# Designing a minibinder against nitrogen regulatory protein P-II 1: which side chains suit which part of the target

The target is nitrogen regulatory protein P-II 1 from Eubacteriales, a signalling protein that helps bacteria match their metabolism to nitrogen supply. The binder is a 68-residue minibinder. Every pose and every outcome described here is a computational prediction from a structural model, likely to hold but not verified by experiment.

Target sequence: MKKIEAIVRPEQIEILKDALLKAKINGITINQVFGCGNQYGWTEYHRGTEIIMNTLPKVEFKIVVPDDRLEEIISIIVQNSQTGEVGDGKIFVTEVIDCIRIRSGERGNAAL

Starting design: SIPETLKAISELFEAYKGASDEAQQIAVEIARAIIKDYIENDAEEQYLDKIIVLTKNNGVLGVELFDN

Folding the sequences together gives this model.
């Protein structure tokens, strides 16, 4: 089992969610987060009204998938989250030792 | 409660940070026992539809609560 953490742009929430649901991924946890770039914060007041904020709103999708579906689900996320622009999100994959469904005590893939 | 359960597991895993694979497996088994005890004795209706996820990333054990 693997945990996939995908950091995507907020405008991509519905598209990615729908694609994952069509792929039969139902246990999706979604959080709002902020990404930080390498630009300094406030730079120059005469350059315009925008304070140079390096933190941008992003959305985190967290899902647990069986090992044999990892590549399929990564492909879905990539196809539905890339724009080719600076600030495109990232995908992190972490080993899952176990999952335990609180209602039943079912473990592993049976908890999914 | 689930917050107390997750805190106990998280503190356990922090104490095993950098430990051998064998020692970390012991920590995982203790975490499973804590979760089993919570499910059998303290399960709360508002959390029944959630999943507890145990992770390992570069020798660092973690615990998270996921929606189902």
């Amino acid at each position: 089992m693997k945990k996939i953490e995908a950091i995507v742009r907020p405008e991509q929430i519905e598209i990615l969610k729908d694609a994952l649901l069509k792929a039969k991924i139902n246990g999706i946890t979604i959080n709002q987060v902020f990404g930080c770039g390498n630009q300094y914060g406030w730079t120059e007041y005469h350059r315009g009204t925008e304070i140079i904020m390096n933190t941008l709103p992003k959305v985190e999708f967290k899902i647990v998938v069986p090992d044999d579906r990892l590549e399929e689900i990564i492909s879905i996320i990539v196809q539905n989250s890339q724009t080719g622009e600076v600030g495109d999100g990232k995908i992190f994959v972490t080993e899952v030792i176990d999952c335990i469904r609180i209602r039943s005590g079912e473990r592993g893939n049976a908890a999914l | 409660s689930i917050p107390e359960t997750l805190k106990a597991i998280s503190e356990l895993f922090e104490a095993y940070k950098g430990a051998s694979d064998e020692a970390q497996q012991i920590a995982v088994e203790i975490a499973r026992a804590i979760i089993k005890d919570y499910i059998e004795n303290d399960a709360e209706e508002q959390y029944l539809d959630k999943i507890i996820v145990l992770t390992k990333n570069n020798g660092v054990l973690g615990v998270e609560l996921f929606d189902n």

The starting design sat along the target's C-terminal stretch, roughly T94 to R107. The binder's second helix laid V28, I35, Y38 and I39 over the target's I97, I100, I102 and G105. Its first strand, K50 to K56, ran beside the target's E95 to I102, joined by backbone hydrogen bonds. Its second strand reached the target's K3, T29 and K62, with E64 forming salt bridges to both lysines. Each variant below was compared with the best design so far, the reference.

## The second helix, the first strand and the chain end

The first variant was R32Y/K50W/N57L/N68Q. In the binder, R32 had a salt bridge with the target's D98 but sat near the like-charged R107. K50 shared backbone hydrogen bonds with I102, N57 rested on T94, and N68 hydrogen-bonded to R101. The binder with R32Y/K50W/N57L/N68Q should bind the target far less avidly than the reference, which stayed in place. The model found no reliable placement for it, so there were no new contacts to read, and four simultaneous mutations hide the cause.

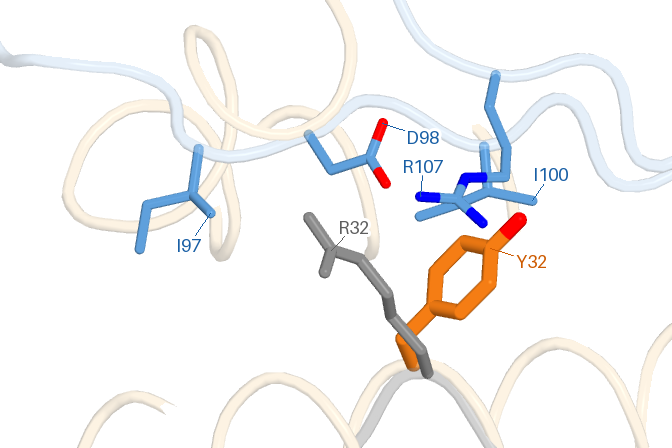
R32Y laid onto the earlier design's pose, with the old side chain in gray, the new one in orange and the target's I97, D98, I100 and R107 in blue. The close-ups each come from a single predicted structure, whose polar contacts are dashed; the text follows the consensus of the predictions, so the two can differ.

Next came Y47V/N57Y. The binder's Y47, in the loop before the first strand, only grazed the target's I102, while N57 lay against T94. Predicted affinity for the target following Y47V/N57Y, with the reference as baseline, was about maintained, and the reference was kept. V47 now sat snugly against I102, but Y57 had little hold on T94 and the binder's I51 lost its contact with C99. The gain and the losses may have roughly cancelled.

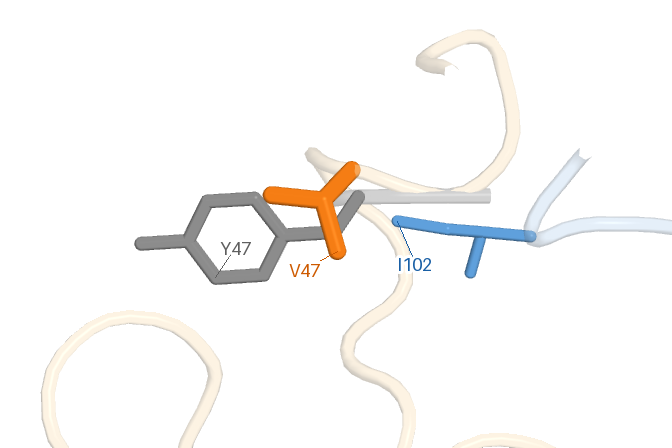
Y47V beside the target's I102.

## Both strands, from C99 to T29 and K62

The third variant was E4L/K36E/I51L/D67N. The binder's E4 and K36 had no steady contact with the target. I51 sat on C99, and the backbone of D67 hydrogen-bonded to T29. The modeled complex suggests that E4L/K36E/I51L/D67N, versus the reference, tightens binding to the target, and it became the new reference. L51 now covered C99, I100, R101 and A111, E36 formed a salt bridge with R107, and N67 kept its backbone bond while also resting on T29. The broader contact of L51 may have helped, but the four mutations cannot be separated here.

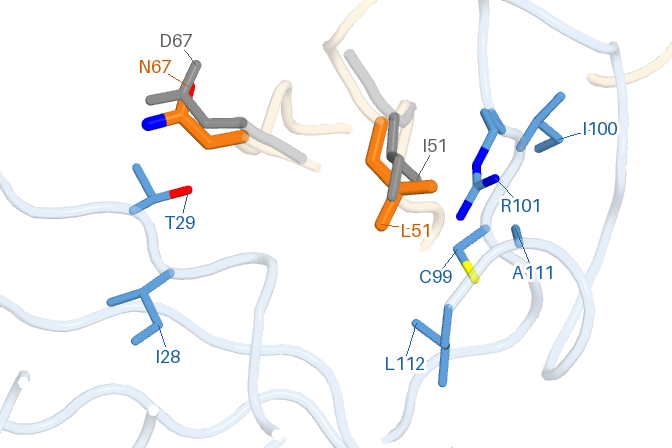
I51L and D67N, with the target's I28, T29, C99, I100, R101, A111 and L112.

F66L was then tried alone. The binder's F66, on the second strand, lay across the target's K3, K62, I63 and V64. The predicted verdict for F66L was stabilizing for binding, a plain improvement, and the variant became the reference. L66 touched fewer residues, T29 and K62, while the neighboring E64 now also lay against K3. The smaller leucine probably fitted this patch better than the bulky aromatic ring.

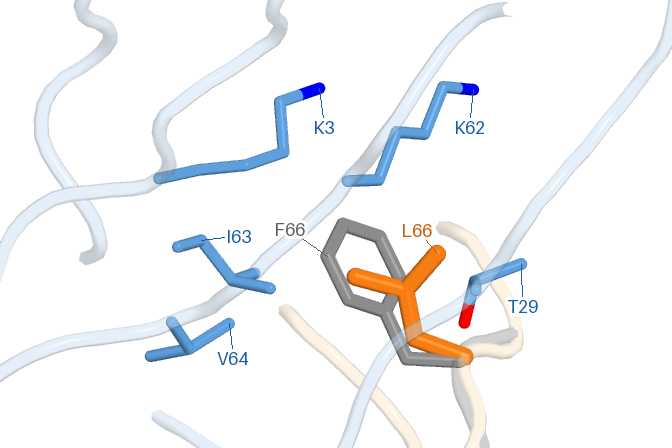
F66L, with the target's K3, T29, K62, I63 and V64.

K50Y/I52R/L61Q/L66Q followed. The binder's K50 and I52 shared backbone hydrogen bonds with the target's I102 and I100, and the I52 side chain also rested on I102. L61 came only lightly near I97, and L66 covered T29 and K62. In this variant, the predicted interaction with the target was greatly weakened, so the reference stood. No trustworthy pose emerged. Placing a charged arginine where I52 had met the greasy I102 is one likely contributor.

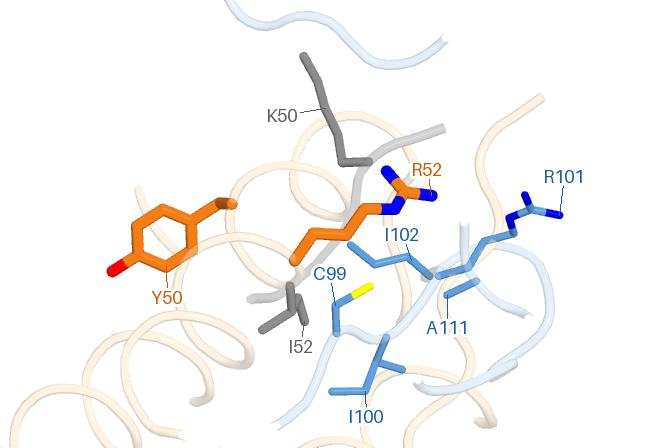
I52R and K50Y laid onto the earlier design's pose, with the target's C99, I100, R101, I102 and A111.

## Around D98 and R107

A8E/R32E returned to the second helix. The binder's A8 had no steady contact with the target, and R32 still paired with D98 while crowding the like-charged R107. Against the reference, A8E/R32E likely wins on binding, and it became the new reference. E8 still touched nothing steadily. E32 now lay near the like-charged D98, but it rested on R107 and its backbone hydrogen-bonded there. Swapping a positive charge for a negative one beside R107 may explain the gain, though A8E was not tested separately.

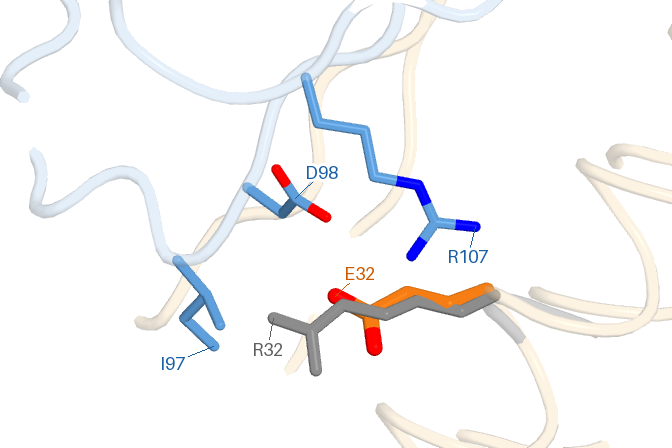
R32E, with the target's I97, D98 and R107.

L54V/T55D changed the first strand. The binder's L54 shared backbone hydrogen bonds with the target's I97 and D98 and leaned on D98, while T55 sat against T94. The binder with L54V/T55D should bind the target far less avidly than the reference, which was retained. The model gave no dependable pose, so nothing shows which mutation did the damage.

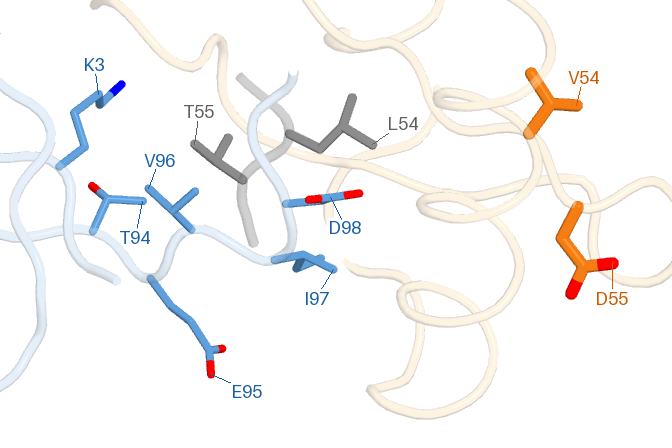
L54V and T55D laid onto the earlier design's pose, with the target's K3, T94, E95, V96, I97 and D98.

V28W/L48E/K50M/L61I spanned helix, loop and strands. The binder's V28 sat on the target's I97, L48 covered I102 and R103, K50 held I102 through the backbone, and L61 just reached I97. Predicted affinity following V28W/L48E/K50M/L61I, with the reference as baseline, decreases sharply, and the reference was unchanged. W28 and I61 both met I97, M50 kept its backbone bonds, and E48 gained a salt bridge with R103. However, E48 no longer covered I102, the binder's Y38 let go of I102 too, and N67 lost its hydrogen bond to the backbone of I28. Lost greasy contact at I102 may have outweighed the new salt bridge.

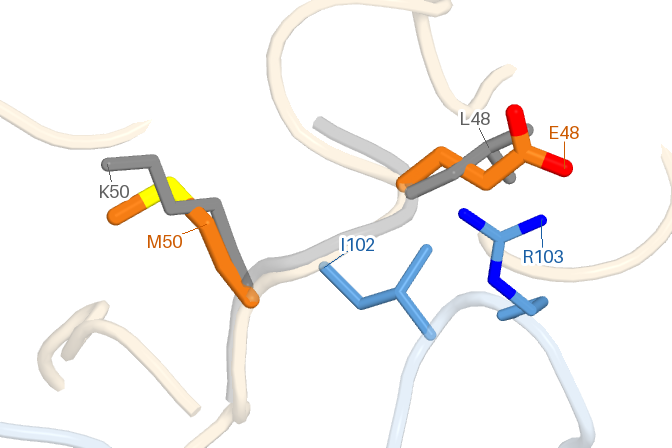
L48E and K50M, with the target's I102 and R103.

## The loop by I102 and the strand end by T29

Y47W was a single mutation in the binder's loop, where Y47 made only slight contact with the target's I102. The modeled complex suggests that Y47W, versus the reference, loosens binding to the target by a large margin, so the reference held. W47 also made only slight contact with I102, and the modeled contacts do not explain the drop.

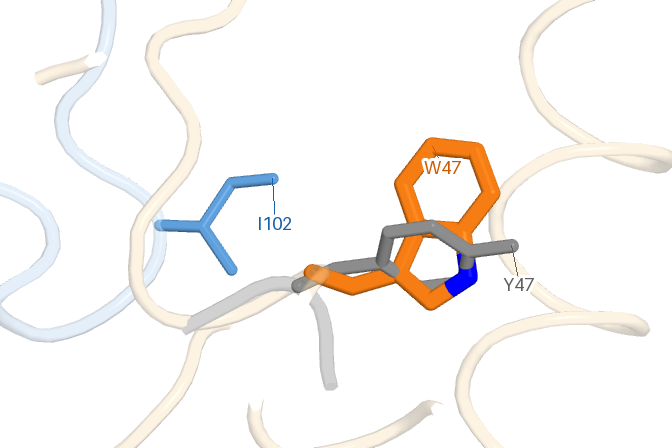
Y47W beside the target's I102.

E32D/I35V/E36D/L65W mostly trimmed the binder's second helix. E32 met the target's R107, I35 sat on I100, and E36 and L65 made marginal contact with R107 and I102. The predicted verdict for this variant was strongly destabilizing for binding, and the reference remained. D32, V35 and D36 had no steady contact, and W65 still only brushed I102. The binder's V28 and I39 also lost I97 and I102, although E45 gained a salt bridge with R103 and T55 reached K3. The three shortened helix side chains probably no longer spanned the gap.

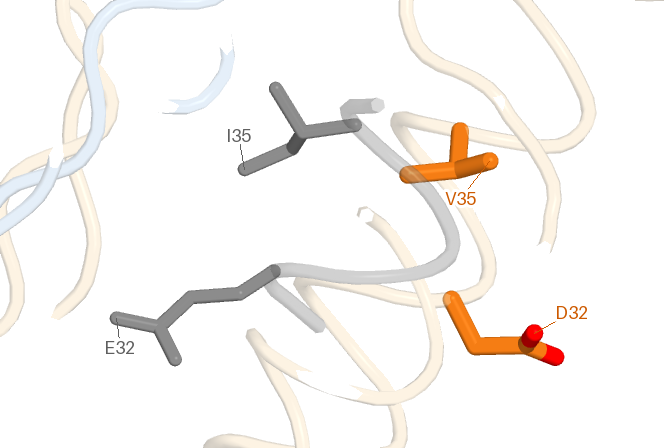
E32D and I35V, with the old binder laid onto the new pose and no target residue close enough to be drawn.

N67D was tested alone. The side chain of the binder's N67 hydrogen-bonded to the backbone of the target's I28, its backbone bonded to T29, and it also rested on T29. In the N67D variant, the interaction with the target was predicted to be weakened, plainly rather than drastically, and the reference stayed. D67 kept only the backbone bond to T29. Elsewhere, the binder's L51 shifted from I100 toward A111, and N68 came away from R101. The charged aspartate probably suited the I28 backbone less well than the neutral asparagine.

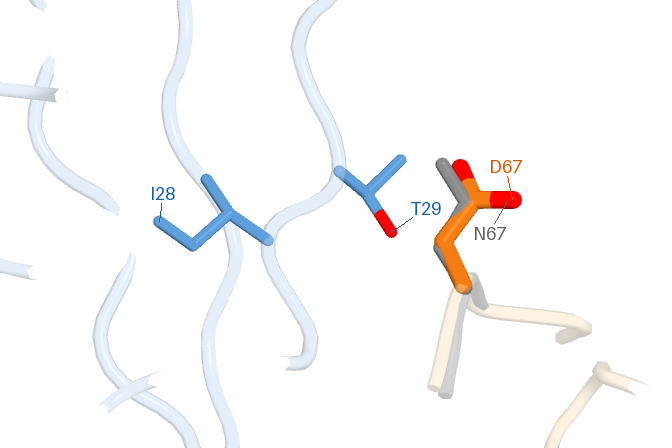
N67D, with the target's I28 and T29.

## The center of the first strand and its surroundings

T5L/E32R/L51E/N67D combined that last change with three others. The binder's T5 touched nothing steadily, E32 met the target's R107, L51 covered C99, I100 and R101, and N67 held I28 and T29. Against the reference, T5L/E32R/L51E/N67D likely loses on binding, again by a plain margin, and was not carried forward. R32 regained the D98 salt bridge but sat near the like-charged R107. E51 kept only C99. D67 hydrogen-bonded to T29 but not I28. The binder's I2 and N68 gained I102 and R101, while Y38 and L54 lost I102 and D98. A charged E51 was probably a poor substitute for leucine's broad, greasy contact.

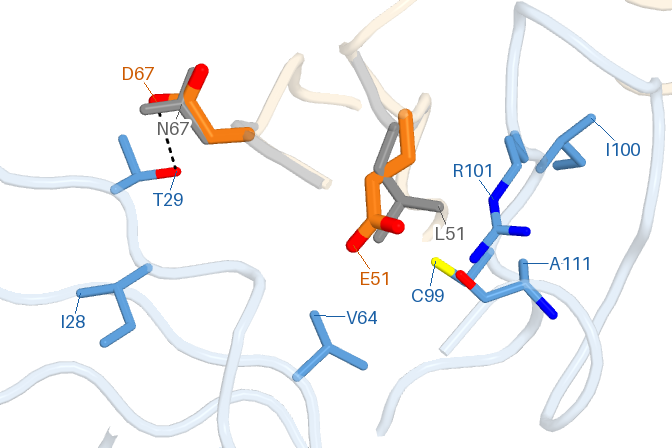
L51E and N67D, with the target's I28, T29, V64, C99, I100, R101 and A111.

L51N/E64Q changed the same central position and the second strand. The binder's L51 covered the target's C99, I100 and R101, and E64 held K3 and K62 by salt bridges. The binder with L51N/E64Q should bind the target far less avidly than the reference, which was kept. The model offered no firm pose. Neutral glutamine cannot form E64's salt bridges with the two lysines, which may be part of the reason.

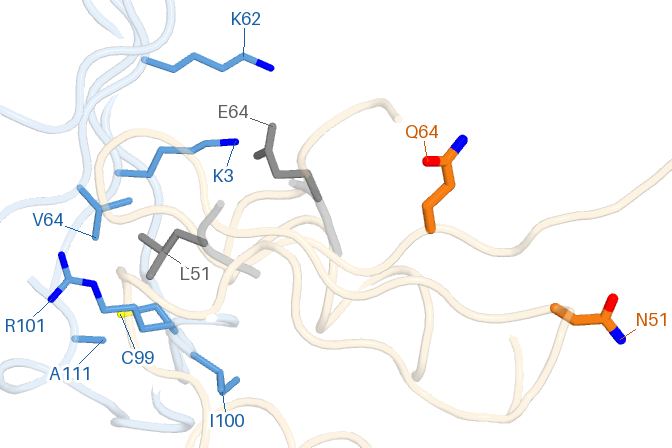
L51N and E64Q laid onto the earlier design's pose, with the target's K3, K62, V64, C99, I100, R101 and A111.

In Y38L/L51D/K56Y/L61F, the binder's Y38 had rested on the target's I102, L51 on C99, I100 and R101, and K56 on I97 while sharing backbone hydrogen bonds with E95. L61 was only marginally near I97. Predicted affinity following Y38L/L51D/K56Y/L61F, with the reference as baseline, decreases greatly, and the reference stood. No pose could be trusted, though a charged aspartate in L51's greasy setting is a likely liability.

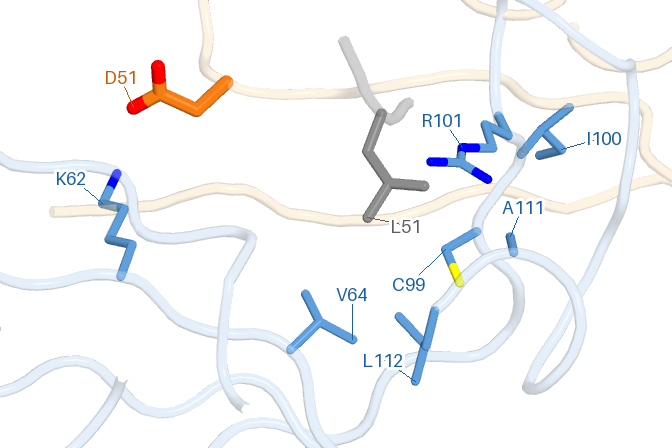
L51D laid onto the earlier design's pose, with the target's K62, V64, C99, I100, R101, A111 and L112.

L48T was a lone mutation in the loop. The binder's L48 covered the target's I102 and R103 and shared backbone hydrogen bonds with R103. The modeled complex suggests that L48T, versus the reference, loosens binding to the target markedly, so it was set aside. T48 kept only the backbone bonds. The binder's L4, L12 and L51 picked up I102, I100 and A111, but V28 and I35 lost I97 and I100. Threonine, smaller and more polar, probably could not replace leucine's cover.

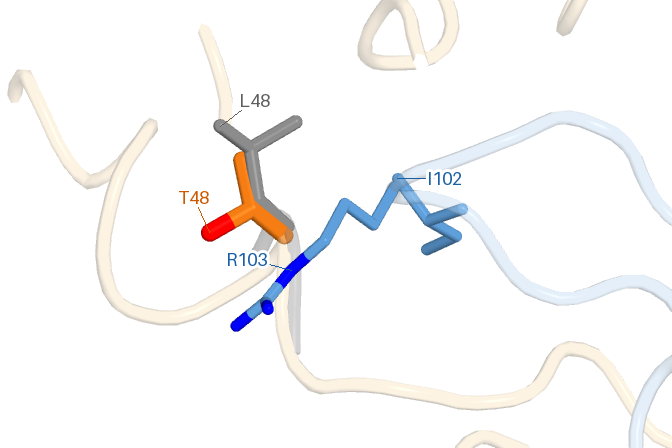
L48T, with the target's I102 and R103.

## Helix edge and paired strands together

E36I/A43I/L54Y/E64Q touched four regions. The binder's E36 and A43 were only lightly placed near the target's R107 and I102, L54 paired with I97 and D98 through the backbone, and E64 bridged K3 and K62. The predicted verdict was strongly destabilizing for binding, leaving the reference as it was. There was no reliable pose, but losing E64's charge beside two lysines may have contributed.

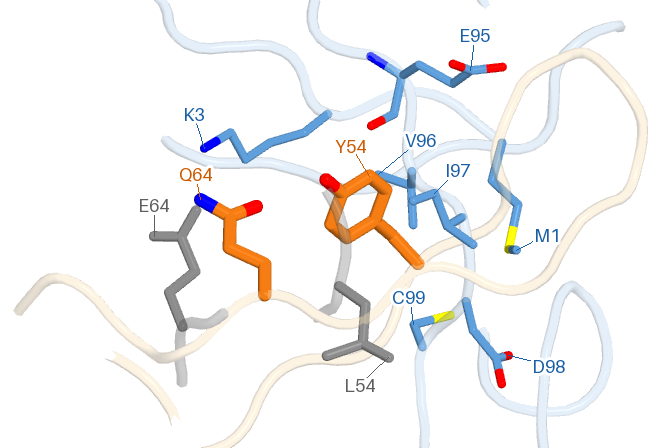
L54Y and E64Q laid onto the earlier design's pose, with the target's M1, K3, E95, V96, I97, D98 and C99.

Y38M/I52V/K56H/L66I altered four binder residues in contact with the target: Y38 on I102, I52 on I102 with backbone bonds to I100, K56 on I97 with backbone bonds to E95, and L66 on T29 and K62. In this variant, the interaction with the target was predicted to be much weakened, and the reference stayed. Without a dependable pose, the loss cannot be assigned to any one change.

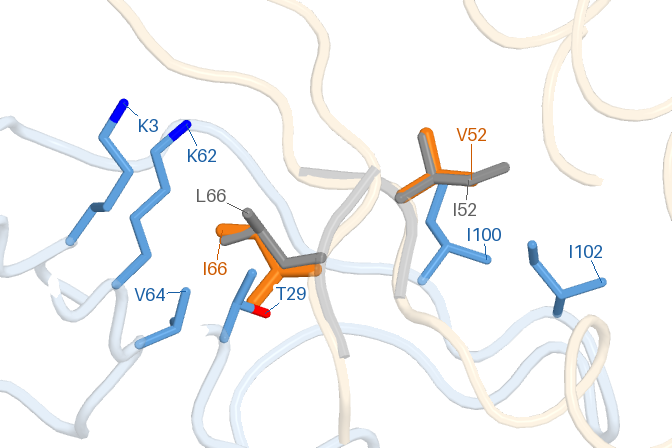
I52V and L66I, with the target's K3, T29, K62, V64, I100 and I102.

E36V/L66F restored the phenylalanine on the binder's second strand. E36 was lightly placed near the target's R107, and L66 covered T29 and K62. Against the reference, E36V/L66F likely loses on binding by a wide margin, and it was dropped. F66 again spread over K3, K62, I63 and V64, and T55 reached K3, but V36 touched nothing steadily, and the binder's V28 and Y38 lost I97 and I102. The bulkier ring may have disturbed the fit, in line with the earlier F66L result.

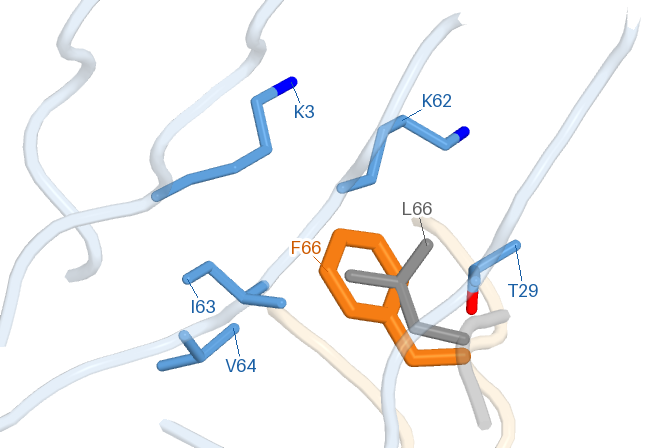
L66F, with the target's K3, T29, K62, I63 and V64.

L51V/I52V/K56Q/N67L changed both strands. The binder's L51 covered the target's C99, I100 and R101, I52 met I102 and paired with I100, K56 met I97 and paired with E95, and N67 held I28 and T29. The binder with L51V/I52V/K56Q/N67L should bind the target far less avidly than the reference, which remained in place. No confident arrangement was found. Leucine at 67 cannot make asparagine's side-chain hydrogen bond, which may have added to the loss.

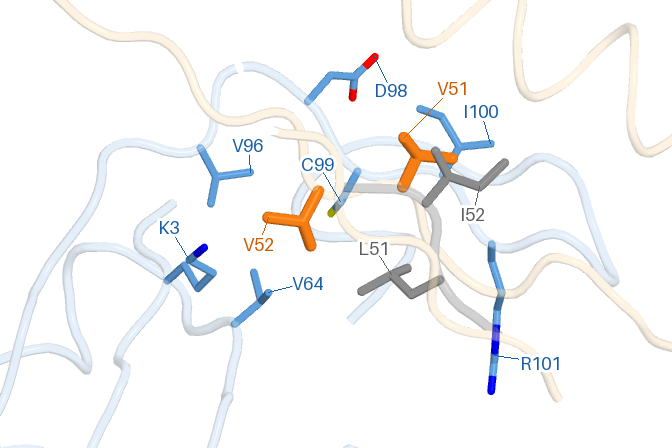
L51V and I52V laid onto the earlier design's pose, with the target's K3, V64, V96, D98, C99, I100 and R101.

The overall best was therefore the A8E/R32E variant, which also carried E4L/K36E/I51L/D67N and F66L. It was predicted to bind far better than the starting design.

Final design: SIPLTLKEISELFEAYKGASDEAQQIAVEIAEAIIEDYIENDAEEQYLDKLIVLTKNNGVLGVELLNN

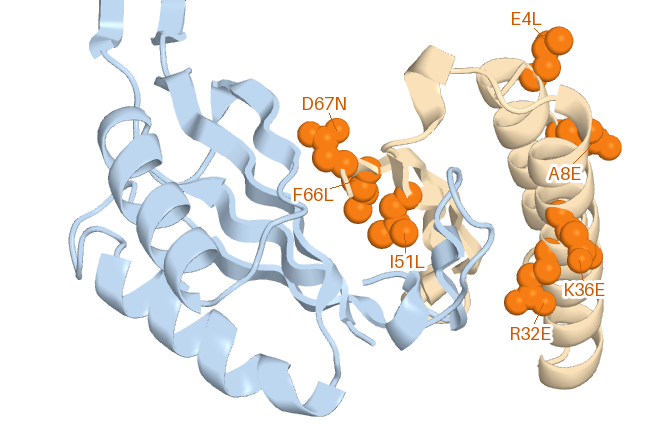
The whole final complex, with the target in pale blue, the binder in pale orange and the side chains that differ from the start as orange spheres.

## What this target wants from a binder

The clearest lessons come from single mutations. The predictions favor leucine over phenylalanine at binder position 66, beside the target's T29 and K62. They favor leucine over threonine at 48, against I102 and R103, and asparagine over aspartate at 67, where its side chain reaches the I28 backbone. At 47, tryptophan is best avoided, while valine looked tolerable alongside N57Y.

Other lessons are less certain because mutations came together. At 51, facing C99, I100 and R101, leucine featured in a gain, and every variant replacing it with a polar, charged or smaller residue lost. At 32, near R107, glutamate featured in a gain, while changes to tyrosine, to aspartate and back to arginine appeared only in losing combinations. E64 is worth keeping opposite K3 and K62, since both variants that removed its charge lost.

Along the first strand, the predictions favor leaving K50, I52, L54 and K56 alone, because every variant that changed them fell behind. The same caution applies to the greasy helix residues V28, I35 and Y38, which cover I97, I100 and I102. Overall, the predictions favor a well-paired strand, medium-sized greasy side chains along the target's C-terminal strand, and negative charge near its lysines and R107.